# Editing a nanobody against a bacterial FeoA-like protein

A methionine sits on a strand of the target, and in the starting model the nanobody's tyrosines gather around its flexible, nonpolar side chain. The target is a bacterial ferrous iron transporter FeoA-like domain-containing protein. All structures here are modeled, and every effect on binding is predicted rather than measured.

Target sequence: MDLSKVKVGKTVIIKKINLKGTLKRKFMDMGILEGEMVTLEKIAPMGDPLEVTIKNYKLSLRKNEASLIEVEEVQ

Starting nanobody: QVQLQESGGGLVQPGGSLRLSCAASGFTSNIRYMYWVRQAPGEGREWVSVIKVSNGRTYYADSVKGRFTIARDNVKNTLYLLMDSLKSDDTAVYYCAAYEYDPRRRTAATHWGQGTQVTVSS

Computed backbone of the complex, before any changes:
């Protein structure tokens, strides 16, 4: 499954990061790797953007950006 | 600050067993999960097993189910991975991790150990 399909309040583990460009560079600079856990905080009323807490950061991701991050639920 | 140190890695023959340990210090009440992740040469990191701190529930990747057991000694603050029936595909650096999450502040941190090498070779 991908991060765009995770329900609010769930914590998941990153399996694969398929991001490109500036956002990929930002994740690498922040040390965000496969195996990091992510908590989904909010989804905006329009379904985009998603607010996540990952590592020490709160990030807003567009739905199409979040869909490029493969995740696994650990409930 | 949470600090994690893995130990127990080594060279083992196929079919063998190892027990990995992860000593934790600075453990806080906001640690929600402790877990193992492995990385084989030339590959990305792959989660292996997770224990939920609040209730002790355990989760395993399909590749290790029935062969690996995760356990936690909360008196010693030590996480274990008992690995049985080891295969060459299990060769990797194994990392201990702890996920800290504060729902009031909506802040998180992942704490990582430095890794311990497991090599399964005849």
């Amino acid at each position: 499954m991908d991060l765009s399909k995770v329900k609010v309040g769930k914590t998941v583990i990153i399996k694969k990061i398929n991001l490109k460009g500036t956002l990929k560079r930002k994740f690498m600079d922040m040390g965000i790797l496969e195996g990091e856990m992510v908590t989904l905080e909010k989804i905006a009323p329009m379904g985009d953007p998603l607010e996540v807490t990952i590592k020490n950061y709160k990030l807003s991701l567009r739905k199409n950006e979040a869909s490029l991050i493969e995740v696994e639920e650990v409930q | 600050q949470v600090q994690l140190q893995e130990s127990g890695g080594g060279l083992v023959q196929p079919g063998g067993s190892l027990r990995l340990s992860c000593a934790a210090s600075g453990f806080t009440s906001n640690i929600r999960y402790m877990y193992w992740v492995r990385q084989a040469p030339g590959e990305g990191r792959e989660w292996v097993s997770v224990i939920k701190v609040s209730n002790g529930r355990t989760y395993y990747a399909d590749s290790v189910k029935g062969r690996f057991t995760i356990a936690r000694d909360n008196v010693k603050n030590t996480l274990y991975l008992l690995m049985d029936s080891l295969k060459s595909d299990d060769t990797a650096v194994y990392y201990c991790a702890a996920y800290e999450y504060d729902p009031r502040r909506r802040t998180a941190a992942t704490h990582w150990g430095q890794g311990t090498q497991v090599t399964v070779s005849s």

Numbering is sequential along each chain, with no antibody scheme. That methionine, the target's Met37, meets the binder's Tyr33, Tyr35 and Tyr99. Each candidate edits the baseline, meaning the best nanobody so far, within its binding loops: CDR1, CDR2 and CDR3.

Candidate 1. The edits are tyrosine 59 to methionine in CDR2 and tyrosine 99 to glutamate in CDR3. Tyr59 lies against the target's Val74 and hydrogen-bonds to its backbone, while Tyr99 covers the target's Thr11 and Met37 and hydrogen-bonds to Thr39. The pair is predicted to weaken binding greatly. No reliable pose emerges; losing the rings or placing a charge beside Met37 could be responsible.

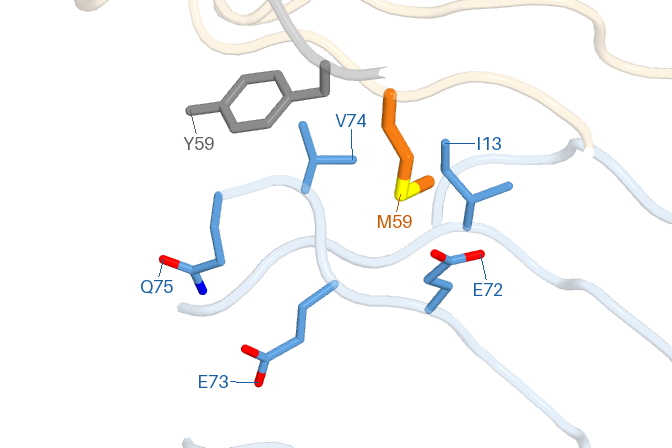
Tyrosine 59 to methionine, with the old side chain gray, the new one orange, and target residues including Ile13, Val74 and Gln75 blue. Only one of the repeated predictions is pictured each time, with dashes for its possible hydrogen bonds; some don't hold up in repeat predictions, and the text doesn't count them.

Candidate 2. Arginine 105 to histidine alters a CDR3 residue whose backbone hydrogen-bonds to the target's Lys58. This candidate is predicted to bind better and becomes the baseline. His105 only grazes Lys58, while the binder's Tyr33 gains a hydrogen bond to the target's Val74 backbone. The benefit may be indirect, through a small shift in how the nanobody sits.

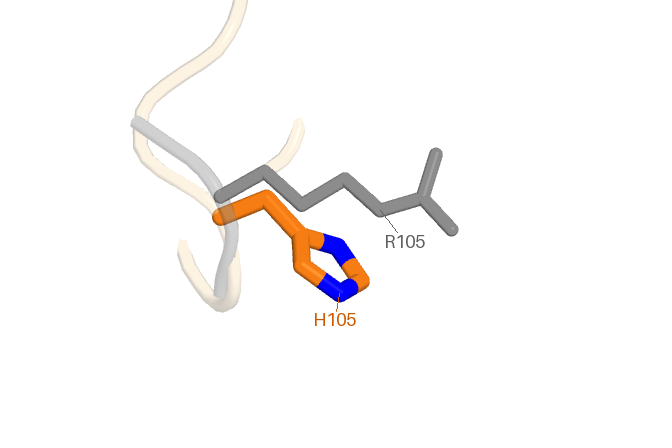
Arginine 105 to histidine, with no target residue near enough to draw.

Candidate 3. Tyrosine 35 to asparagine in CDR1 comes with tyrosine 99 to phenylalanine. Both tyrosines touch the target's Met37, with Tyr35 hydrogen-bonding to its Gly35 backbone and Tyr99 to its Thr39. Predicted binding is far worse, and the nanobody cannot be placed with confidence. Asparagine is much shorter and phenylalanine lacks the hydroxyl, so either might break a useful bond.

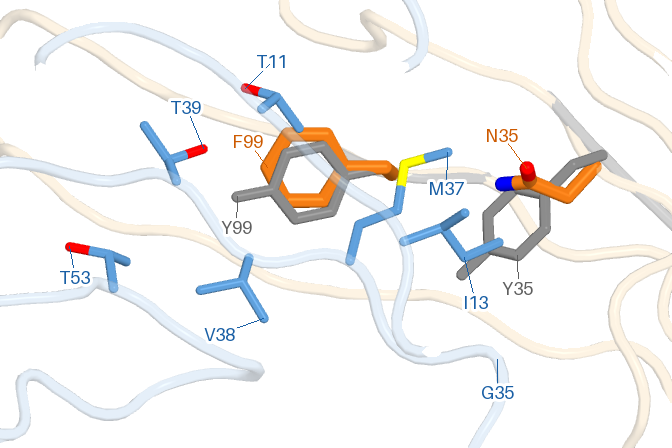
Tyrosine 35 to asparagine and tyrosine 99 to phenylalanine, overlaid on the baseline near the target's Gly35, Met37 and Thr39.

Candidate 4. This one combines tyrosine 33 to methionine in CDR1 with threonine 110 to histidine in CDR3. Tyr33 rests on the target's Thr11, Met37 and Val74 and bonds to the Val74 backbone; Thr110 hydrogen-bonds to the target's Glu36. The edits are predicted to weaken binding sharply, leaving no dependable pose. Methionine may be a poor substitute for a broad ring, though the bulkier histidine could also interfere.

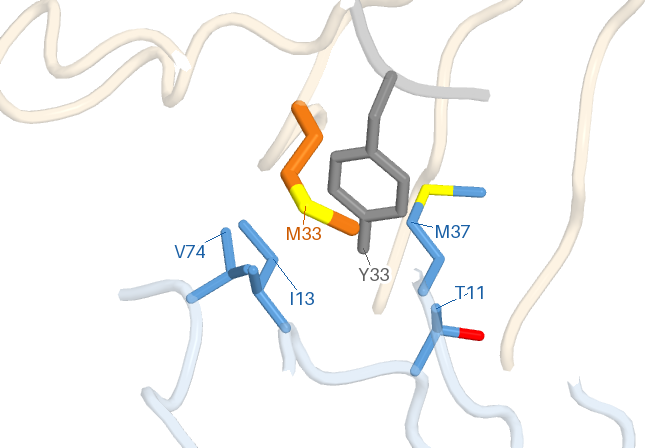
Tyrosine 33 to methionine beside the target's Thr11, Ile13, Met37 and Val74.

Candidate 5. Lysine 52 to tyrosine in CDR2 accompanies tyrosine 99 to valine. Lys52 now just brushes the target's Gln75, while Tyr99 spans its Thr11, Met37 and Thr39. The candidate is predicted to bind much worse, and its placement is uncertain. Valine probably cannot reach across that patch, although the edits' effects cannot be separated.

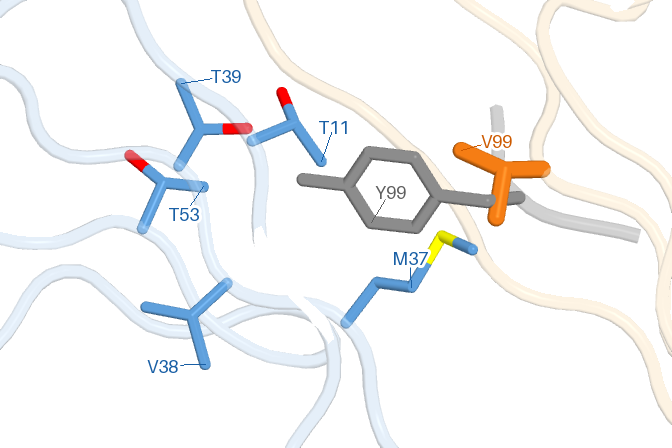
Tyrosine 99 to valine, overlaid on the baseline near the target's Thr11, Met37 and Thr39.

Candidate 6. The edits are valine 50 to glutamate in CDR2 and arginine 106 to leucine in CDR3. Val50 nestles against the target's Met37 and Val74; Arg106 touches its Glu41, close to the positive Lys42. Predicted binding falls steeply, with no convincing arrangement of the chains. Pressing a carboxylate against nonpolar side chains is a plausible cost, as is removing Glu41's polar partner.

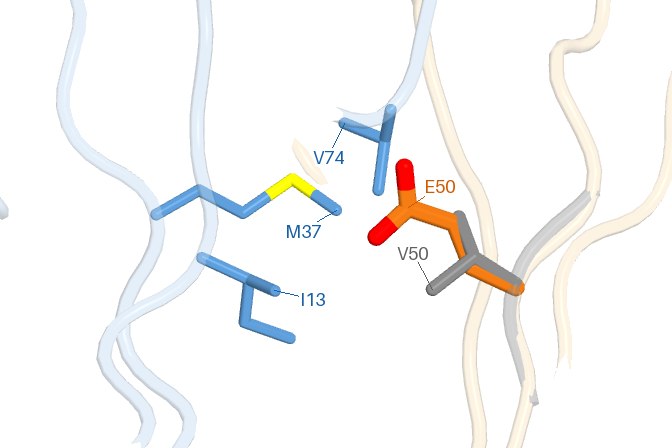
Valine 50 to glutamate, overlaid on the baseline near the target's Ile13, Met37 and Val74.

Candidate 7. Lysine 52 to arginine is paired with alanine 108 to glycine in CDR3. Lys52 makes glancing contact with the target's Gln75, as Ala108 does with its Thr53, Lys55 and Asn56. Together the edits are predicted to strengthen binding, and both carry forward. Arg52 lies along Gln75 and hydrogen-bonds to its backbone, while Gly108 bonds to Asn56, including backbone to backbone. The binder's Arg106 backbone also bonds to Thr53 and its Ala109 settles on Lys55, though Thr110 loses its bond to the target's Glu36. Glycine's flexibility may let the loop draw closer, and arginine's reach may help too.

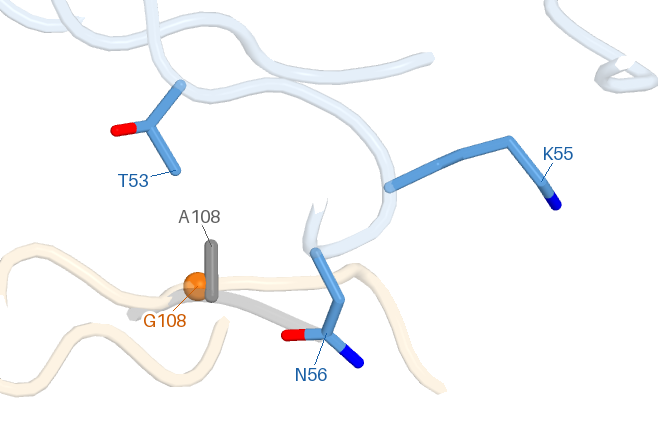
Alanine 108 to glycine beside the target's Thr53, Lys55 and Asn56.

Candidate 8. Asparagine 30 to aspartate in CDR1 joins alanine 109 to arginine in CDR3. Asn30 has no lasting target contact, and Ala109 leans on the target's Lys55. The result is predicted to bind worse, so the baseline stands. Asp30 remains unengaged, Arg109 rests on the target's Asn56, and the binder's Gly108 loses a hydrogen bond to that residue. A long, positive side chain near Lys55 may disturb the loop's fit.

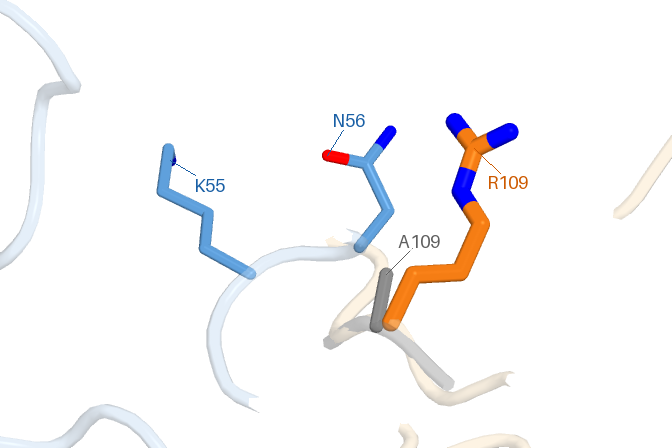
Alanine 109 to arginine beside the target's Lys55 and Asn56.

Candidate 9. The sole edit is histidine 105 to threonine. In the current baseline, the His105 backbone hydrogen-bonds to the target's Lys58. Threonine is predicted to weaken binding severely, and no trustworthy pose results. A backbone contact does not explain that sensitivity, but threonine's branched side chain might favor a different loop shape.

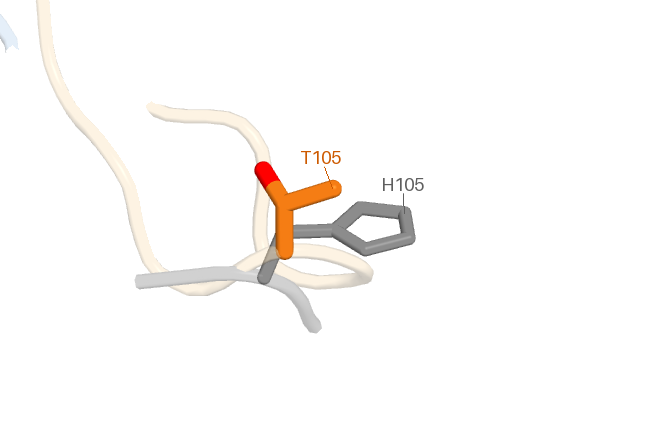
Histidine 105 to threonine, overlaid on the baseline, with no target residue close enough to show.

Candidate 10. Tyrosine 33 to alanine and tyrosine 35 to leucine both alter CDR1. Between them, these rings cover the target's Thr11, Met37 and Val74 and bond to its Gly35 backbone. The candidate is predicted to bind far worse and finds no clear position. Both replacements are nonpolar, suggesting that this patch needs size, shape or hydrogen bonding as well as greasiness.

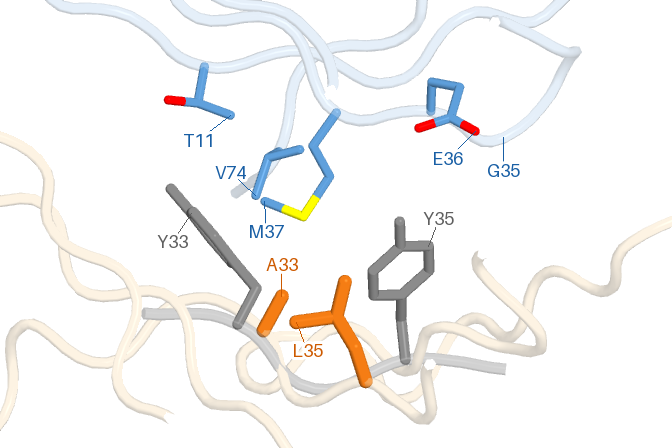
Tyrosine 33 to alanine and tyrosine 35 to leucine near the target's Thr11, Gly35, Met37 and Val74.

Candidate 11. Tyrosine 99 to phenylalanine now appears alone, keeping the ring that meets the target's Thr11 and Met37 but dropping the hydroxyl that can bond to Thr39. Binding is predicted to be much weaker, with no reliable pose. Because only an oxygen is removed, the Thr39 hydrogen bond looks important, which fits the earlier candidates edited here.

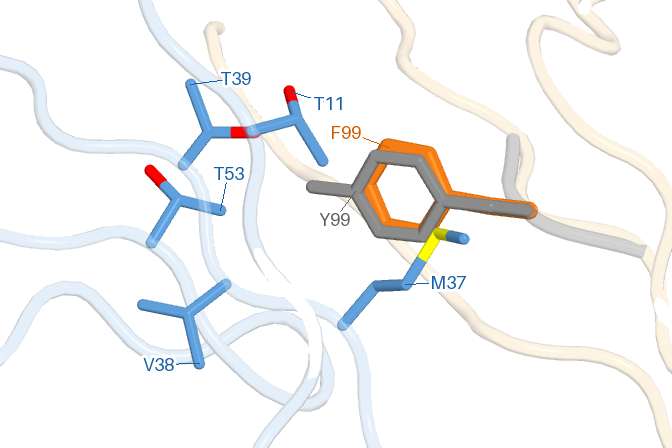
Tyrosine 99 to phenylalanine, overlaid on the baseline near the target's Thr11, Met37 and Thr39.

Candidate 12. Arginine 106 to histidine comes with threonine 110 to serine. Arg106 forms a salt bridge with the target's Glu41, sits near its Lys42, touches Lys58, and bonds through its backbone to Thr53 and Lys58. Thr110 skims the target's Glu36 and Met37. This candidate is predicted to bind better and takes over as baseline. His106 touches and hydrogen-bonds to Glu41 and keeps the Thr53 bond, Ser110 skims the same residues as before, and the binder's Gly108 adds a backbone bond with the target's Lys55. Mostly neutral histidine may satisfy Glu41 without repelling Lys42, though serine could share the credit.

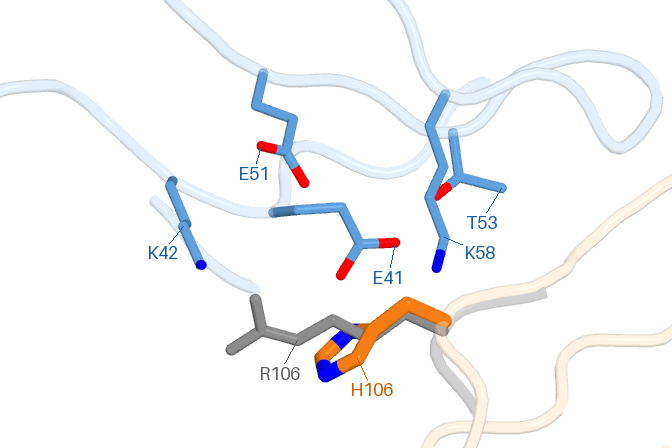
Arginine 106 to histidine among the target's Glu41, Lys42, Thr53 and Lys58.

Candidate 13. Arginine 57 to threonine changes a CDR2 residue that only brushes the target's Gln75. The edit is predicted to weaken binding greatly, and the model cannot settle on a pose. So faint a contact does not explain the loss.

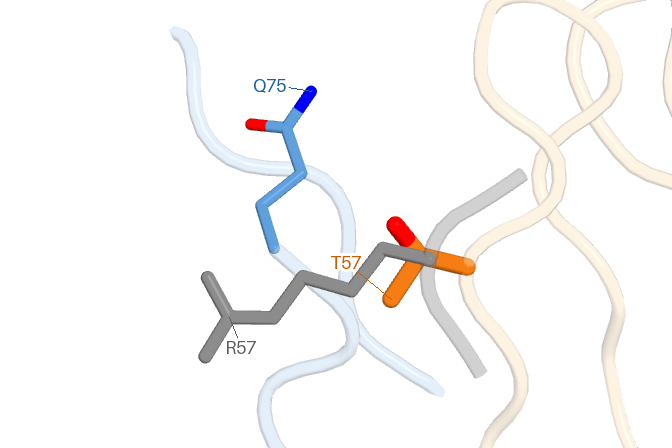
Arginine 57 to threonine beside the target's Gln75.

Candidate 14. Arginine 57 to asparagine puts a different polar group at that same light contact with the target's Gln75. It too is predicted to bind far worse, without a dependable pose. Both replacements are shorter and uncharged, so arginine may supply a longer-range attraction to the target's acidic chain end.

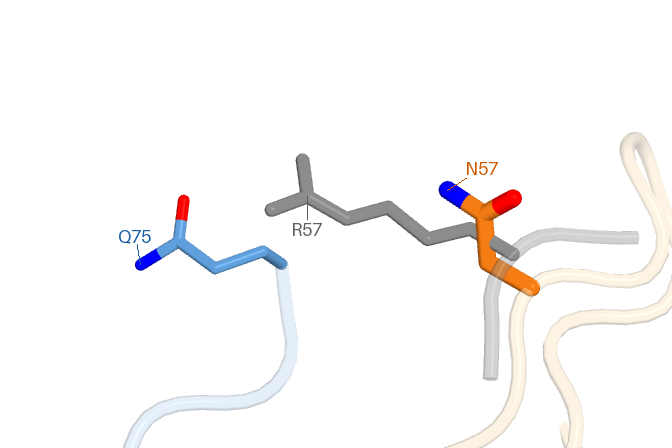
Arginine 57 to asparagine beside the target's Gln75.

Candidate 15. Arginine 32 to lysine in CDR1 is combined with histidine 105 to arginine. Arg32 has no regular target partner, and His105 now just grazes the target's Lys58. Predicted binding is about unchanged, and the baseline stays. Contacts at both positions are also unchanged. Histidine's earlier advantage may depend on its neighbors, or Lys32 may offset its loss.

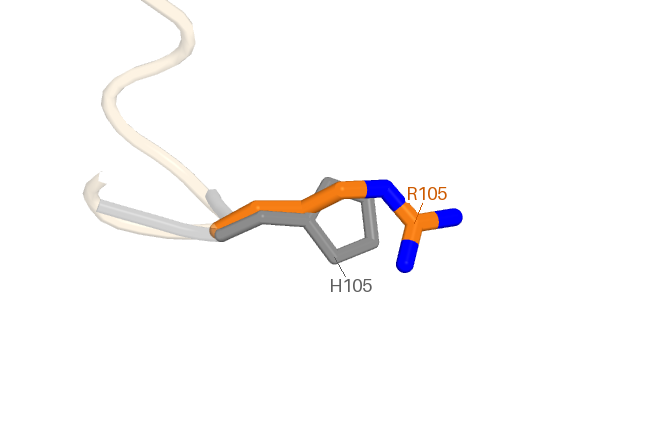
Histidine 105 to arginine, with no target residue within drawing distance.

Candidate 16. The edits are serine 54 to arginine in CDR2 and aspartate 102 to asparagine in CDR3, neither at a position that steadily touches the target. The candidate is predicted to bind much worse and is set aside. The new residues make no lasting target contact either, leaving the loss unexplained.

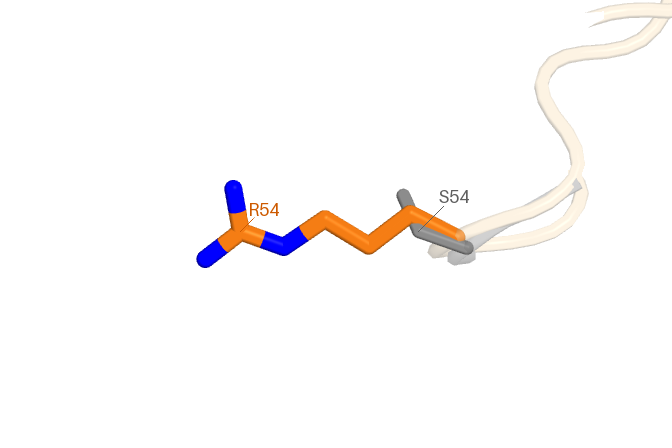
Serine 54 to arginine, with the baseline overlaid on the candidate's pose and no target residue near enough to draw.

The best design is candidate 12, which carries lysine 52 to arginine, arginine 105 to histidine, arginine 106 to histidine, alanine 108 to glycine and threonine 110 to serine. It is predicted to bind far better than the start, with moderate confidence in the modeled interface.

Final nanobody: QVQLQESGGGLVQPGGSLRLSCAASGFTSNIRYMYWVRQAPGEGREWVSVIRVSNGRTYYADSVKGRFTIARDNVKNTLYLLMDSLKSDDTAVYYCAAYEYDPRHHTGASHWGQGTQVTVSS

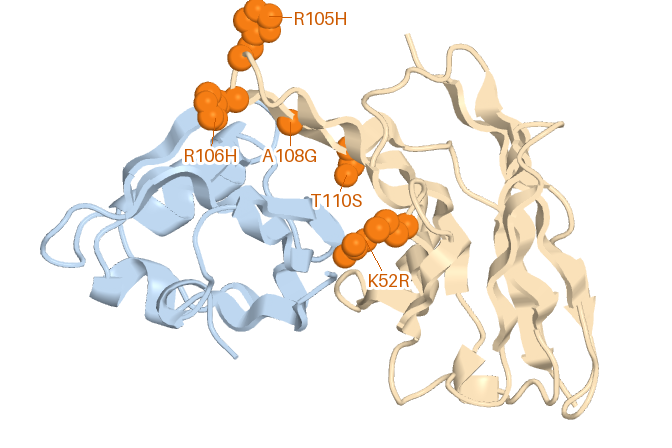
The final complex, with the target pale blue, the binder pale orange and side chains that differ from the start as orange spheres.

Against this target, the predictions favor surrounding Met37 with the binder's Tyr33, Tyr35, Val50 and Tyr99, with the clearest evidence for Tyr99 and its hydroxyl. The binder's Tyr59 and Tyr101 extend the interface to the target's Val74 and Glu41. Its framework residues Arg45, Trp47 and Trp112 also make contact but, like Tyr101, are untested.

Around that core, the predictions favor a binder with arginine at 52 and 57 near the target's chain end, histidine or arginine at 105, histidine at 106 facing Glu41, and small residues at 108 to 110, where CDR3 approaches the target's Lys55 and Asn56. Several of these preferences rest on paired edits. The changes to avoid are trimming the central tyrosines, placing charge against Met37, putting threonine at 105 or crowding position 109, and even positions with little target contact cannot be assumed free to change.